# Nanobody variants against Helicobacter UPF0763 protein CQA62_01850

The target is the Helicobacter UPF0763 protein CQA62_01850.

Target sequence: MLDLTQSVASGLLKQIDSKTLSIKFTEGSLSEDKPCFVCDEENHEYVILSAHLLQQILQNMKQAQEERFAMSLEKDIANLMPLDFDDVLSVAKQKLEELNLDIAQVDTQLLAKTIKQEYPNLFFNFDDYLRRHND

Starting nanobody, numbered sequentially along the chain: EVQLVESGGGLVQPGGSLTLSCAASGFTSSIGLMIWYRQAPGKKRELVAFIYRRGYALYMDSVKGRFTISRDNAKNSVYLQMNSLRAEDTAVYYCAAYSKAIRELSWGQGTLVTVSS

Predicted structure:
Amino acid sequence: MLDLTQSVASGLLKQIDSKTLSIKFTEGSLSEDKPCFVCDEENHEYVILSAHLLQQILQNMKQAQEERFAMSLEKDIANLMPLDFDDVLSVAKQKLEELNLDIAQVDTQLLAKTIKQEYPNLFFNFDDYLRRHND
Amino acid sequence: EVQLVESGGGLVQPGGSLTLSCAASGFTSSIGLMIWYRQAPGKKRELVAFIYRRGYALYMDSVKGRFTISRDNAKNSVYLQMNSLRAEDTAVYYCAAYSKAIRELSWGQGTLVTVSS
């Protein structure tokens, strides 16, 4: 597990010439698994990451986005009163595959409403139910 | 054969609490949406709360914060905890459940809740 609260490398960054930088480490050294925090002579802060660590961070961010999307979609489907939640969730998953959309850009509330418009019989309609079971 | 039996209704003073129960039997497959709705004398039937097999619960605005719906999937039962009861909560309360096997909602006979001094 990535833990950024652990001891990390740090250093001073100096521009030597137009193509050359130097880093003088004050703690640690470059690491594949930990960031290096550097500060230039003007107190601007930078971070050096290995490509491996960057890929790991990006993969974790993508997974977190996917998990949050799934939870949001399930909540928005549930709000529309599906008669069988899993049936409607299956329709939603198929629609997402067909559209090949970036989940970061998908409005899950709009998606759920669209599914209800296309498949109204999969959702509870209280007025229709009362009409059919008139007492 | 599908049956839903509500219980727990009665007379309670304003500000009081009651717990309603609904036991479902005769379902041959998993139960989908489970609902509490009510009908006050001379008024239209009104949705109160509903809950899904996964435990997602939703409430109408008139009861939000005062009522809590829960379900026990092993017992095929749904419960309605009613707190801070008001005179306008007086109604017959009905339980309904969706059967995927027959693709229909079934409901019970209801249980009367009277909120009065």
């Amino acid at each position: 597990m990535l833990d950024l609260t652990q001891s990390v490398a740090s250093g001073l960054l100096k521009q030597i010439d137009s193509k050359t930088l130097s880093i003088k480490f004050t703690e640690g050294s470059l690491s594949e698994d930990k960031p290096c925090f550097v500060c230039d002579e003007e107190n601007h802060e930078y971070v050096i990451l290995s490509a491996h660590l960057l890929q790991q961070i990006l993969q974790n961010m993508k997974q977190a986005q996917e998990e949050r999307f799934a939870m949001s979609l399930e909540k928005d489907i549930a709000n529309l009163m599906p008669l069988d939640f899993d049936d409607v969730l299956s329709v939603a998953k198929q629609k997402l595959e067909e559209l090949n959309l970036d989940i970061a850009q998908v409005d899950t509330q709009l998606l759920a409403k669209t599914i209800k418009q296309e498949y109204p019989n999969l959702f509870f309609n209280f007025d229709d139910y009362l009409r059919r079971h008139n007492d | 054969e599908v049956q839903l039996v509500e219980s727990g209704g009665g007379l309670v003073q304003p500000g009081g609490s009651l717990t309603l129960s609904c036991a479902a039997s005769g379902f041959t497959s998993s139960i989908g949406l489970m609902i509490w709705y009510r009908q006050a004398p001379g008024k239209k039937r009104e949705l109160v709360a509903f809950i899904y097999r996964r435990g997602y619960a939703l409430y109408m605005d008139s009861v939000k914060g005062r009522f809590t719906i829960s379900r026990d999937n092993a017992k095929n039962s749904v419960y309605l905890q009613m707190n801070s009861l008001r005179a306008e909560d007086t109604a017959v309360y009905y339980c309904a459940a969706y059967s995927k096997a027959i693709r229909e909602l079934s409901w019970g006979q209801g249980t009367l809740v009277t909120v009065s001094s």

Nothing here has been measured: the structures and outcomes are all computed predictions.

## CDR3 and the target loop around Leu83

Y98M replaces a CDR3 tyrosine that rests against target Leu83 and Asp84. This variant is predicted to engage the target less strongly than the starting design, which remains the incumbent. No reliable pose emerges, so contacts cannot explain the drop.

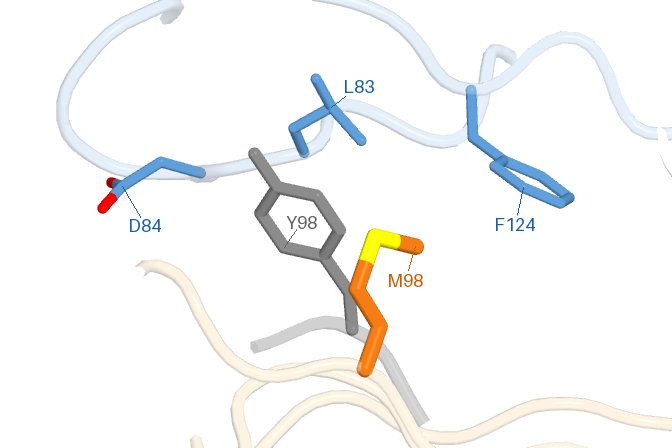
Y98M, with the old side chain in gray, the new one in orange, and target Leu83, Asp84 and Phe124 in blue. Only one of the repeated predictions is pictured each time, with dashes for its possible hydrogen bonds; the text goes by what most predictions agree on, which may be fewer bonds.

K100R changes the CDR3 lysine that forms salt bridges with target Asp84 and Asp87. The binder bearing it is expected to engage about as tightly as the incumbent, and the lysine stays. Arginine makes both bridges too, which suggests that either positive side chain suits this acidic pair.

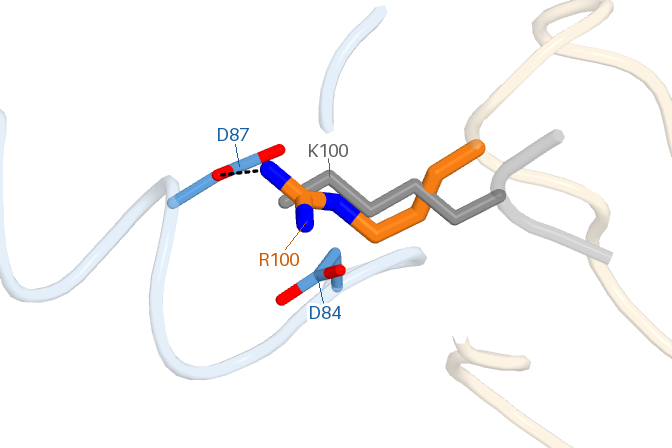
K100R beside target Asp84 and Asp87.

L105W puts tryptophan in place of a CDR3 leucine touching target Leu83, Phe124 and Tyr129. As a result, predicted affinity increases, and this variant becomes the incumbent. Tryptophan meets the same residues, and its broad ring probably covers their hydrophobic surface more fully. Binder Tyr37 also gains packing and a hydrogen bond with target Tyr129, although the backbone hydrogen bond from binder Leu33 to target Leu83 is among the contacts lost.

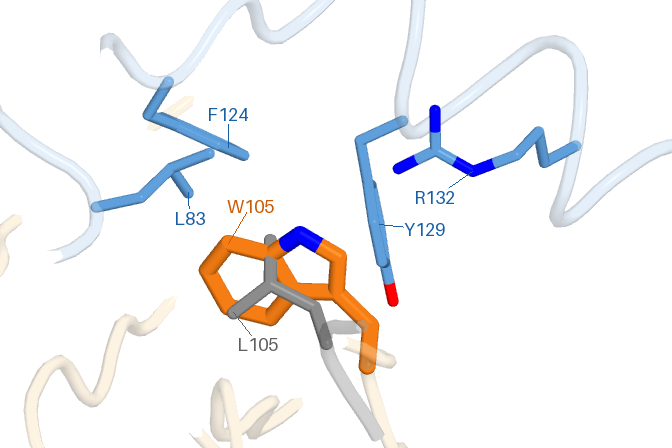
L105W with target Leu83, Phe124, Tyr129 and Arg132.

## The CDRs along the target's Glu74 to Asp87 stretch

Y56D replaces a CDR2 tyrosine that lies against target Lys75 and Ala78 and hydrogen bonds to Asn79. The variant is modelled to bind about as tightly as the incumbent and is not kept. Aspartate finds no lasting partner, and binder Arg54 loses its salt bridge to target Asp86, so these contacts appear to contribute little.

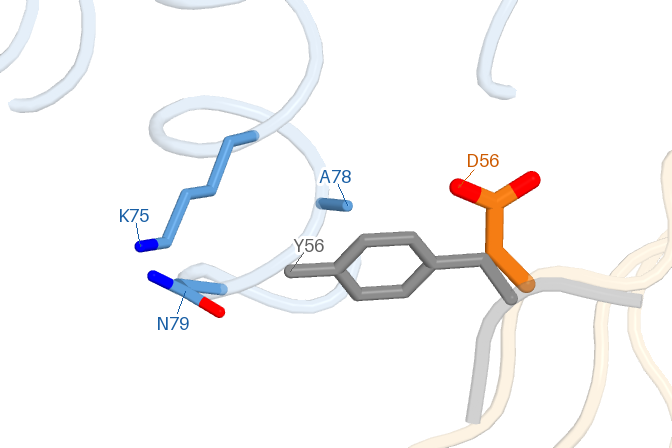
Y56D near target Lys75, Ala78 and Asn79.

I31T alters a CDR1 isoleucine that has no steady contact with the target. In the predicted ranking it matches the incumbent, which stays. Threonine makes no steady contact either, the likely reason that its polarity matters so little.

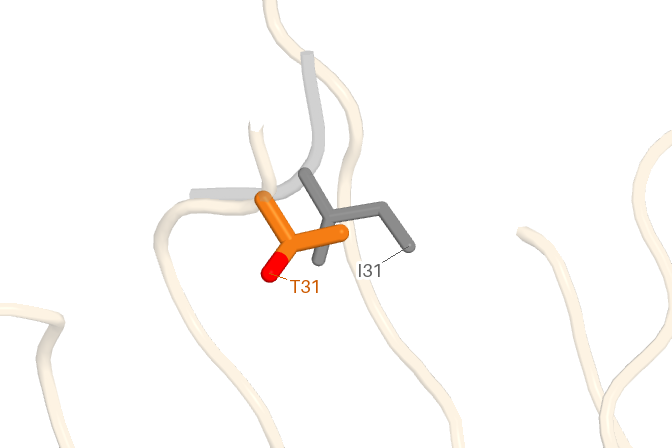
I31T, with no target residue close enough to draw.

Y98M is now made in the binder carrying Trp105, where Tyr98 touches only target Leu83. Following this replacement, the binder is expected to bind about as tightly as the incumbent, and the tyrosine is retained. Methionine still reaches Leu83, though binder Trp105 loses that contact and binder Lys100 loses its bridge to target Asp84. Given the earlier result, tolerance for methionine seems to depend on the surrounding residues.

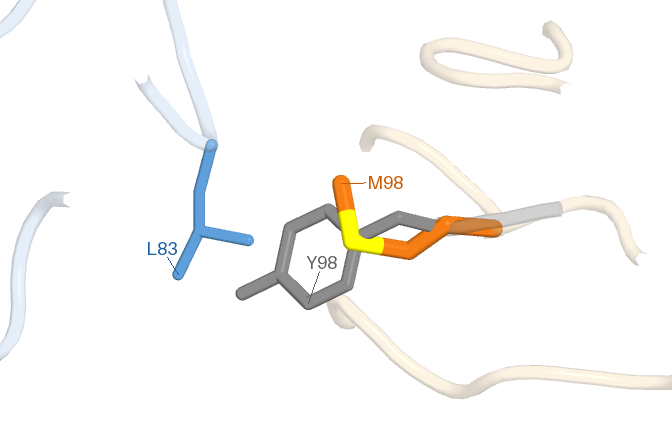
Y98M next to target Leu83.

R54H changes a CDR2 arginine that leans on target Phe85 and pairs with Asp86. The variant is predicted to engage about as strongly as the incumbent and is not carried forward. Histidine keeps the Phe85 contact without the salt bridge, again suggesting that this charge pair is dispensable.

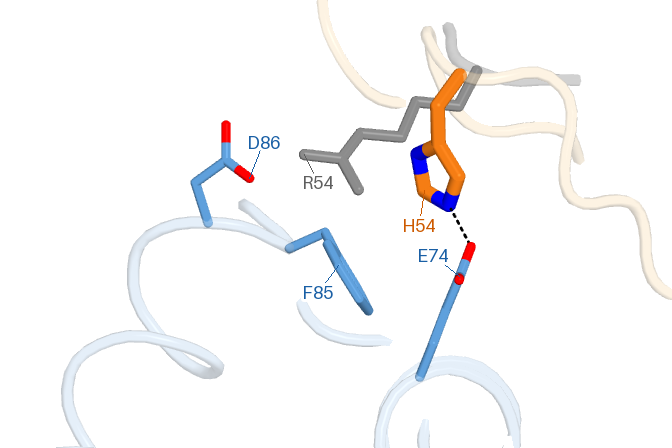
R54H with target Glu74, Phe85 and Asp86.

## The hydrophobic patch at target Leu83 and Phe124

Y98D puts aspartate where the CDR3 tyrosine meets target Leu83. The binder bearing it is modelled to engage less tightly than the incumbent. Aspartate only grazes Leu83, and a short, charged side chain is probably a poor partner for that nonpolar surface.

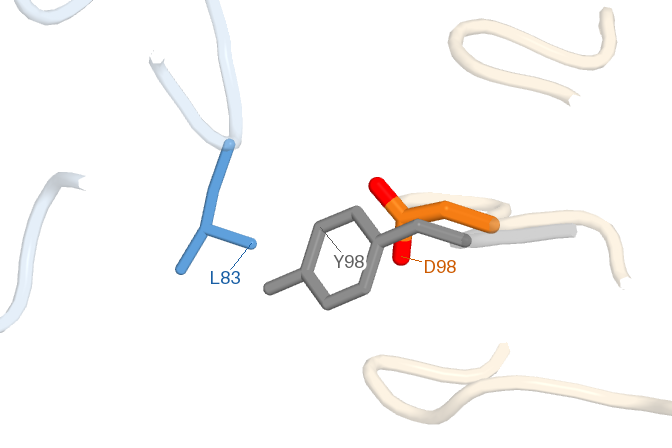
Y98D beside target Leu83.

I35V shortens a CDR1 isoleucine that sits against target Phe124. As a result, computed affinity decreases. Valine makes no lasting target contact, and binder Leu33 also loses touch with Phe124. The extra carbon of isoleucine seems necessary to reach the ring.

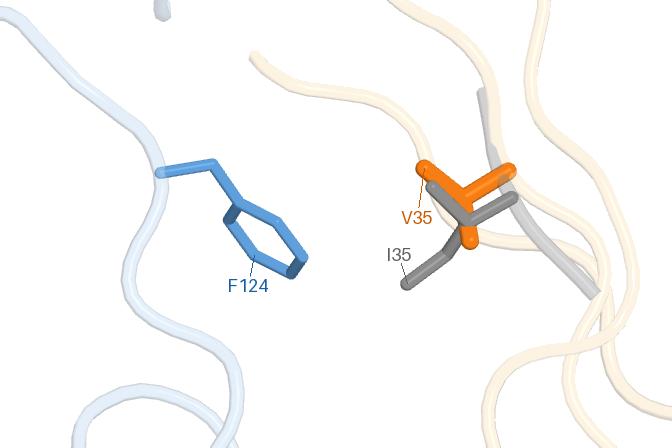
I35V beside target Phe124.

I35L swaps the same isoleucine, still facing target Phe124, for its isomer. This variant is predicted to bind less tightly than the incumbent, so Ile35 stays. Leucine does reach Phe124, but binder Leu33 again loses that contact, and binder Tyr37 loses its hydrogen bond to target Tyr129. Taken with valine, this implies that branching matters as well as size.

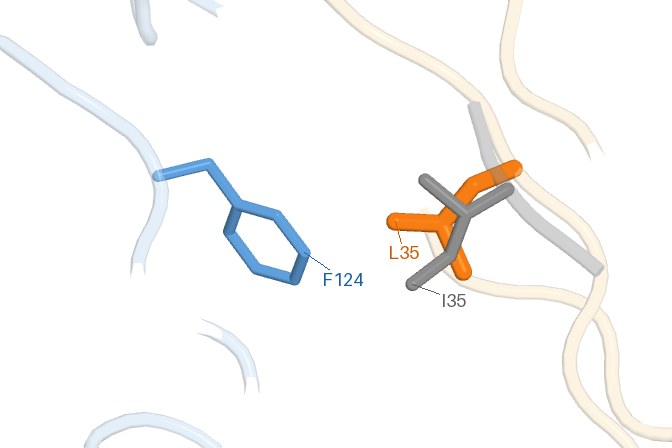
I35L beside target Phe124.

## CDR2 and CDR3 around target Ala78 to Leu83

Y52T replaces a CDR2 tyrosine that touches target Ala78, Met81 and Pro82 and hydrogen bonds to the Ala78 backbone. Following this replacement, the binder is expected to bind more tightly, and it becomes the incumbent, with Trp105 retained. Threonine keeps only the Pro82 contact, but binder Leu33 now reaches target Met81 and regains its backbone hydrogen bond with Leu83. The smaller residue may let CDR1 settle against the target loop.

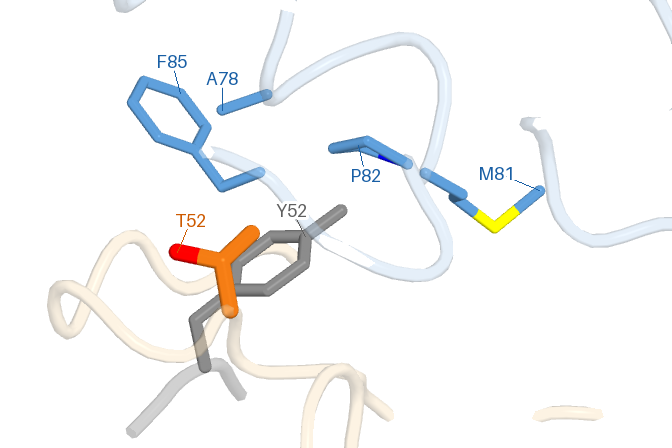
Y52T among target Ala78, Met81, Pro82 and Phe85.

Y98E places glutamate at the CDR3 position where tyrosine contacts target Leu83. In the predictions it underperforms the incumbent. Glutamate scarcely reaches Leu83, and binder Leu33 loses its backbone bond to that residue. Both acids fare worse than tyrosine despite their different lengths, which points to charge as a cause, perhaps aggravated by the nearby target Asp84.

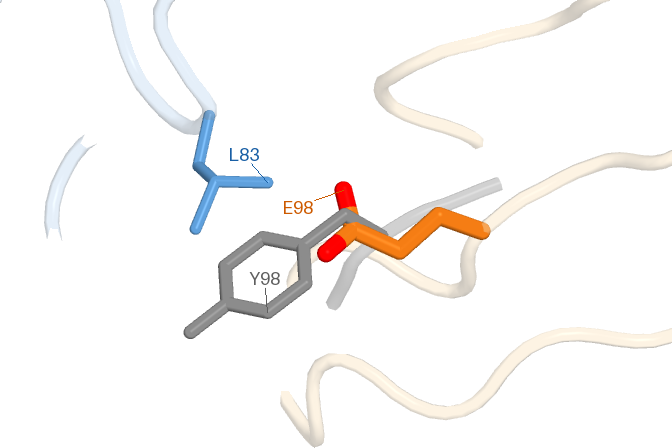
Y98E next to target Leu83.

L58G removes a CDR2 side chain that rests on target Asn79. The variant is predicted to engage more strongly than the incumbent and takes its place, carrying Thr52 and Trp105 forward. Glycine has no steady target contact, so direct contacts do not explain the gain. Relief of crowding or a freer backbone is possible.

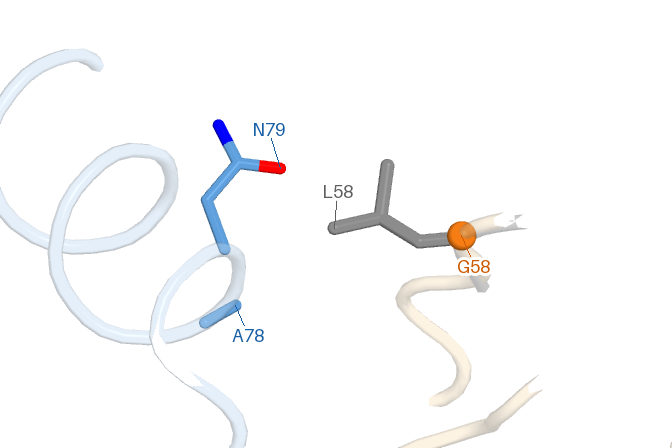
L58G near target Ala78 and Asn79.

## CDR1 and CDR2 around target Met81

L33Y enlarges the CDR1 leucine that touches target Met81, Leu83 and Phe124 and shares a backbone hydrogen bond with Leu83. The binder bearing it is expected to engage less tightly than the incumbent. Tyrosine lies against target Ala78, Met81 and Pro82 and hydrogen bonds to the Ala78 backbone, while binder Thr52 loses its contacts there. The ring apparently does not fit the leucine's site, and its new contacts seem not to make up for leaving Leu83 and Phe124.

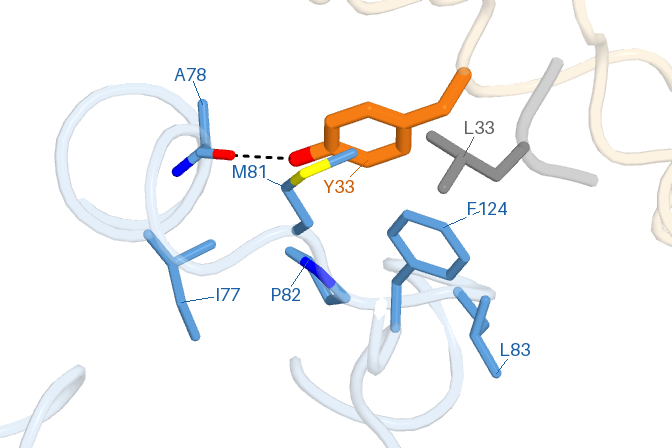
L33Y with target Ala78, Met81, Pro82, Leu83 and Phe124.

Y56L changes the CDR2 tyrosine that lies along target Lys75, Ala78 and Asn79 and hydrogen bonds to Asn79. Predicted affinity holds, and the incumbent is unchanged. Leucine contacts target Glu74, Ala78 and Phe85. Since aspartate is also tolerated, this position appears to have little side-chain preference.

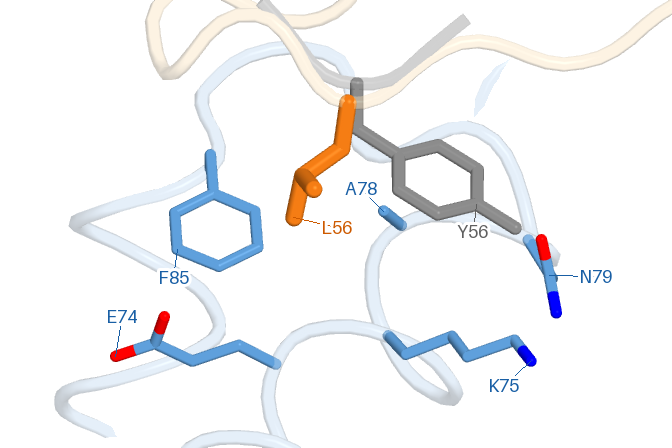
Y56L with target Glu74, Lys75, Ala78, Asn79 and Phe85.

L33H puts histidine in place of the CDR1 leucine among target Met81, Leu83 and Phe124. This variant is predicted to bind far less tightly than the incumbent. It cannot be placed on the target with confidence, so its contacts are unknown. A rigid ring may fit poorly, as with tyrosine, and histidine's polarity could add to the cost in these hydrophobic surroundings.

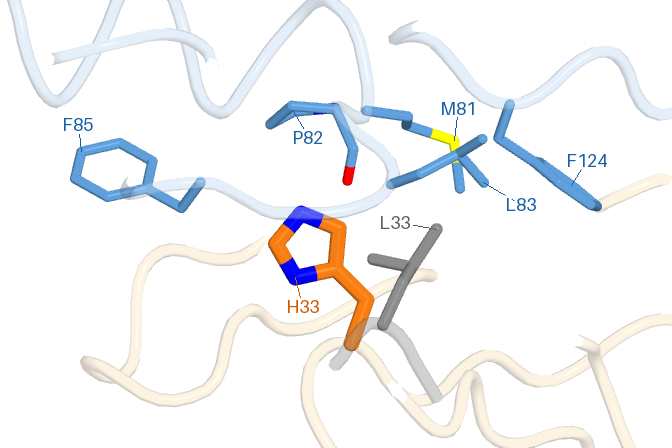
L33H with target Met81, Pro82, Leu83, Phe85 and Phe124.

F50I replaces a CDR2 phenylalanine lying against target Asn79 and Met81. Its computed standing is below the incumbent's. Isoleucine keeps Met81 and reaches target Phe124 but gives up Asn79, and binder Thr52 loses target Pro82. The flat ring may seat CDR2 better, and a new salt bridge from binder Arg103 to target Asp87 apparently does not compensate.

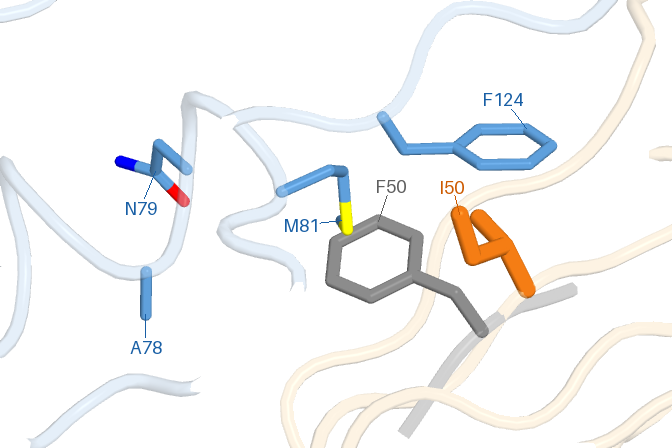
F50I among target Ala78, Asn79, Met81 and Phe124.

## CDR3 at the target's acidic pair

K100H changes the CDR3 lysine that touches target Asp84 and Asp87 and forms salt bridges with both. Following this replacement, the binder is expected to bind about as tightly as the incumbent, and the lysine stays. Histidine touches both aspartates without bridging them. Together with arginine, this suggests that contact here is enough, even without a full positive charge.

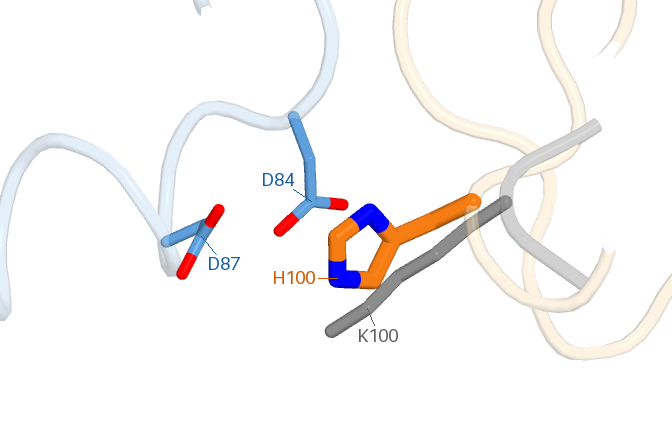
K100H beside target Asp84 and Asp87.

## The whole interface

The best design overall carries Y52T+L58G+L105W. It ranks far above the starting design in the predictions, and its interface is modelled with moderate confidence.

Final sequence: EVQLVESGGGLVQPGGSLTLSCAASGFTSSIGLMIWYRQAPGKKRELVAFITRRGYAGYMDSVKGRFTISRDNAKNSVYLQMNSLRAEDTAVYYCAAYSKAIREWSWGQGTLVTVSS

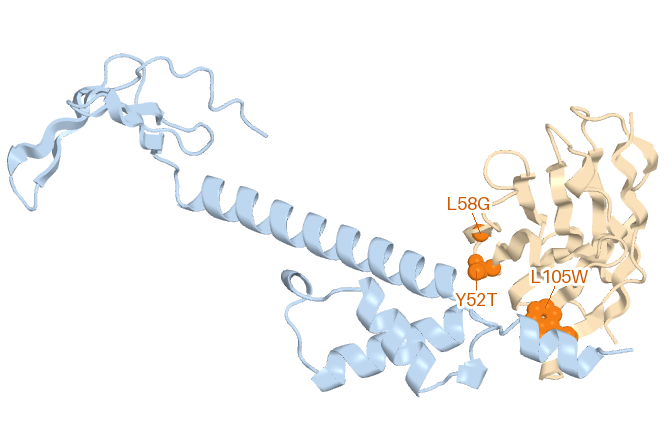
The final complex, with the target in pale blue, the binder in pale orange, and the Y52T+L58G+L105W positions as orange spheres.

The predictions favor a binder that closely fits the hydrophobic surface formed by target Met81, Leu83, Phe124 and Tyr129. On the binder, that means a large aromatic at 105, leucine at 33 with its backbone bond to the target loop, isoleucine at 35, and phenylalanine over isoleucine at 50. Position 98 suits a sizeable uncharged residue, with tyrosine more dependable than methionine. Framework Tyr37 and Leu47 also cover this surface, though no variant tests them.

In CDR2, the predictions prefer small residues at 52 and 58, namely threonine and glycine. Binder positions 31, 54, 56 and 100 accept the replacements tried, and the salt bridges from 54 and 100 appear optional. The changes to avoid are acids at 98, tyrosine and especially histidine at 33, and a shorter or differently branched side chain at 35.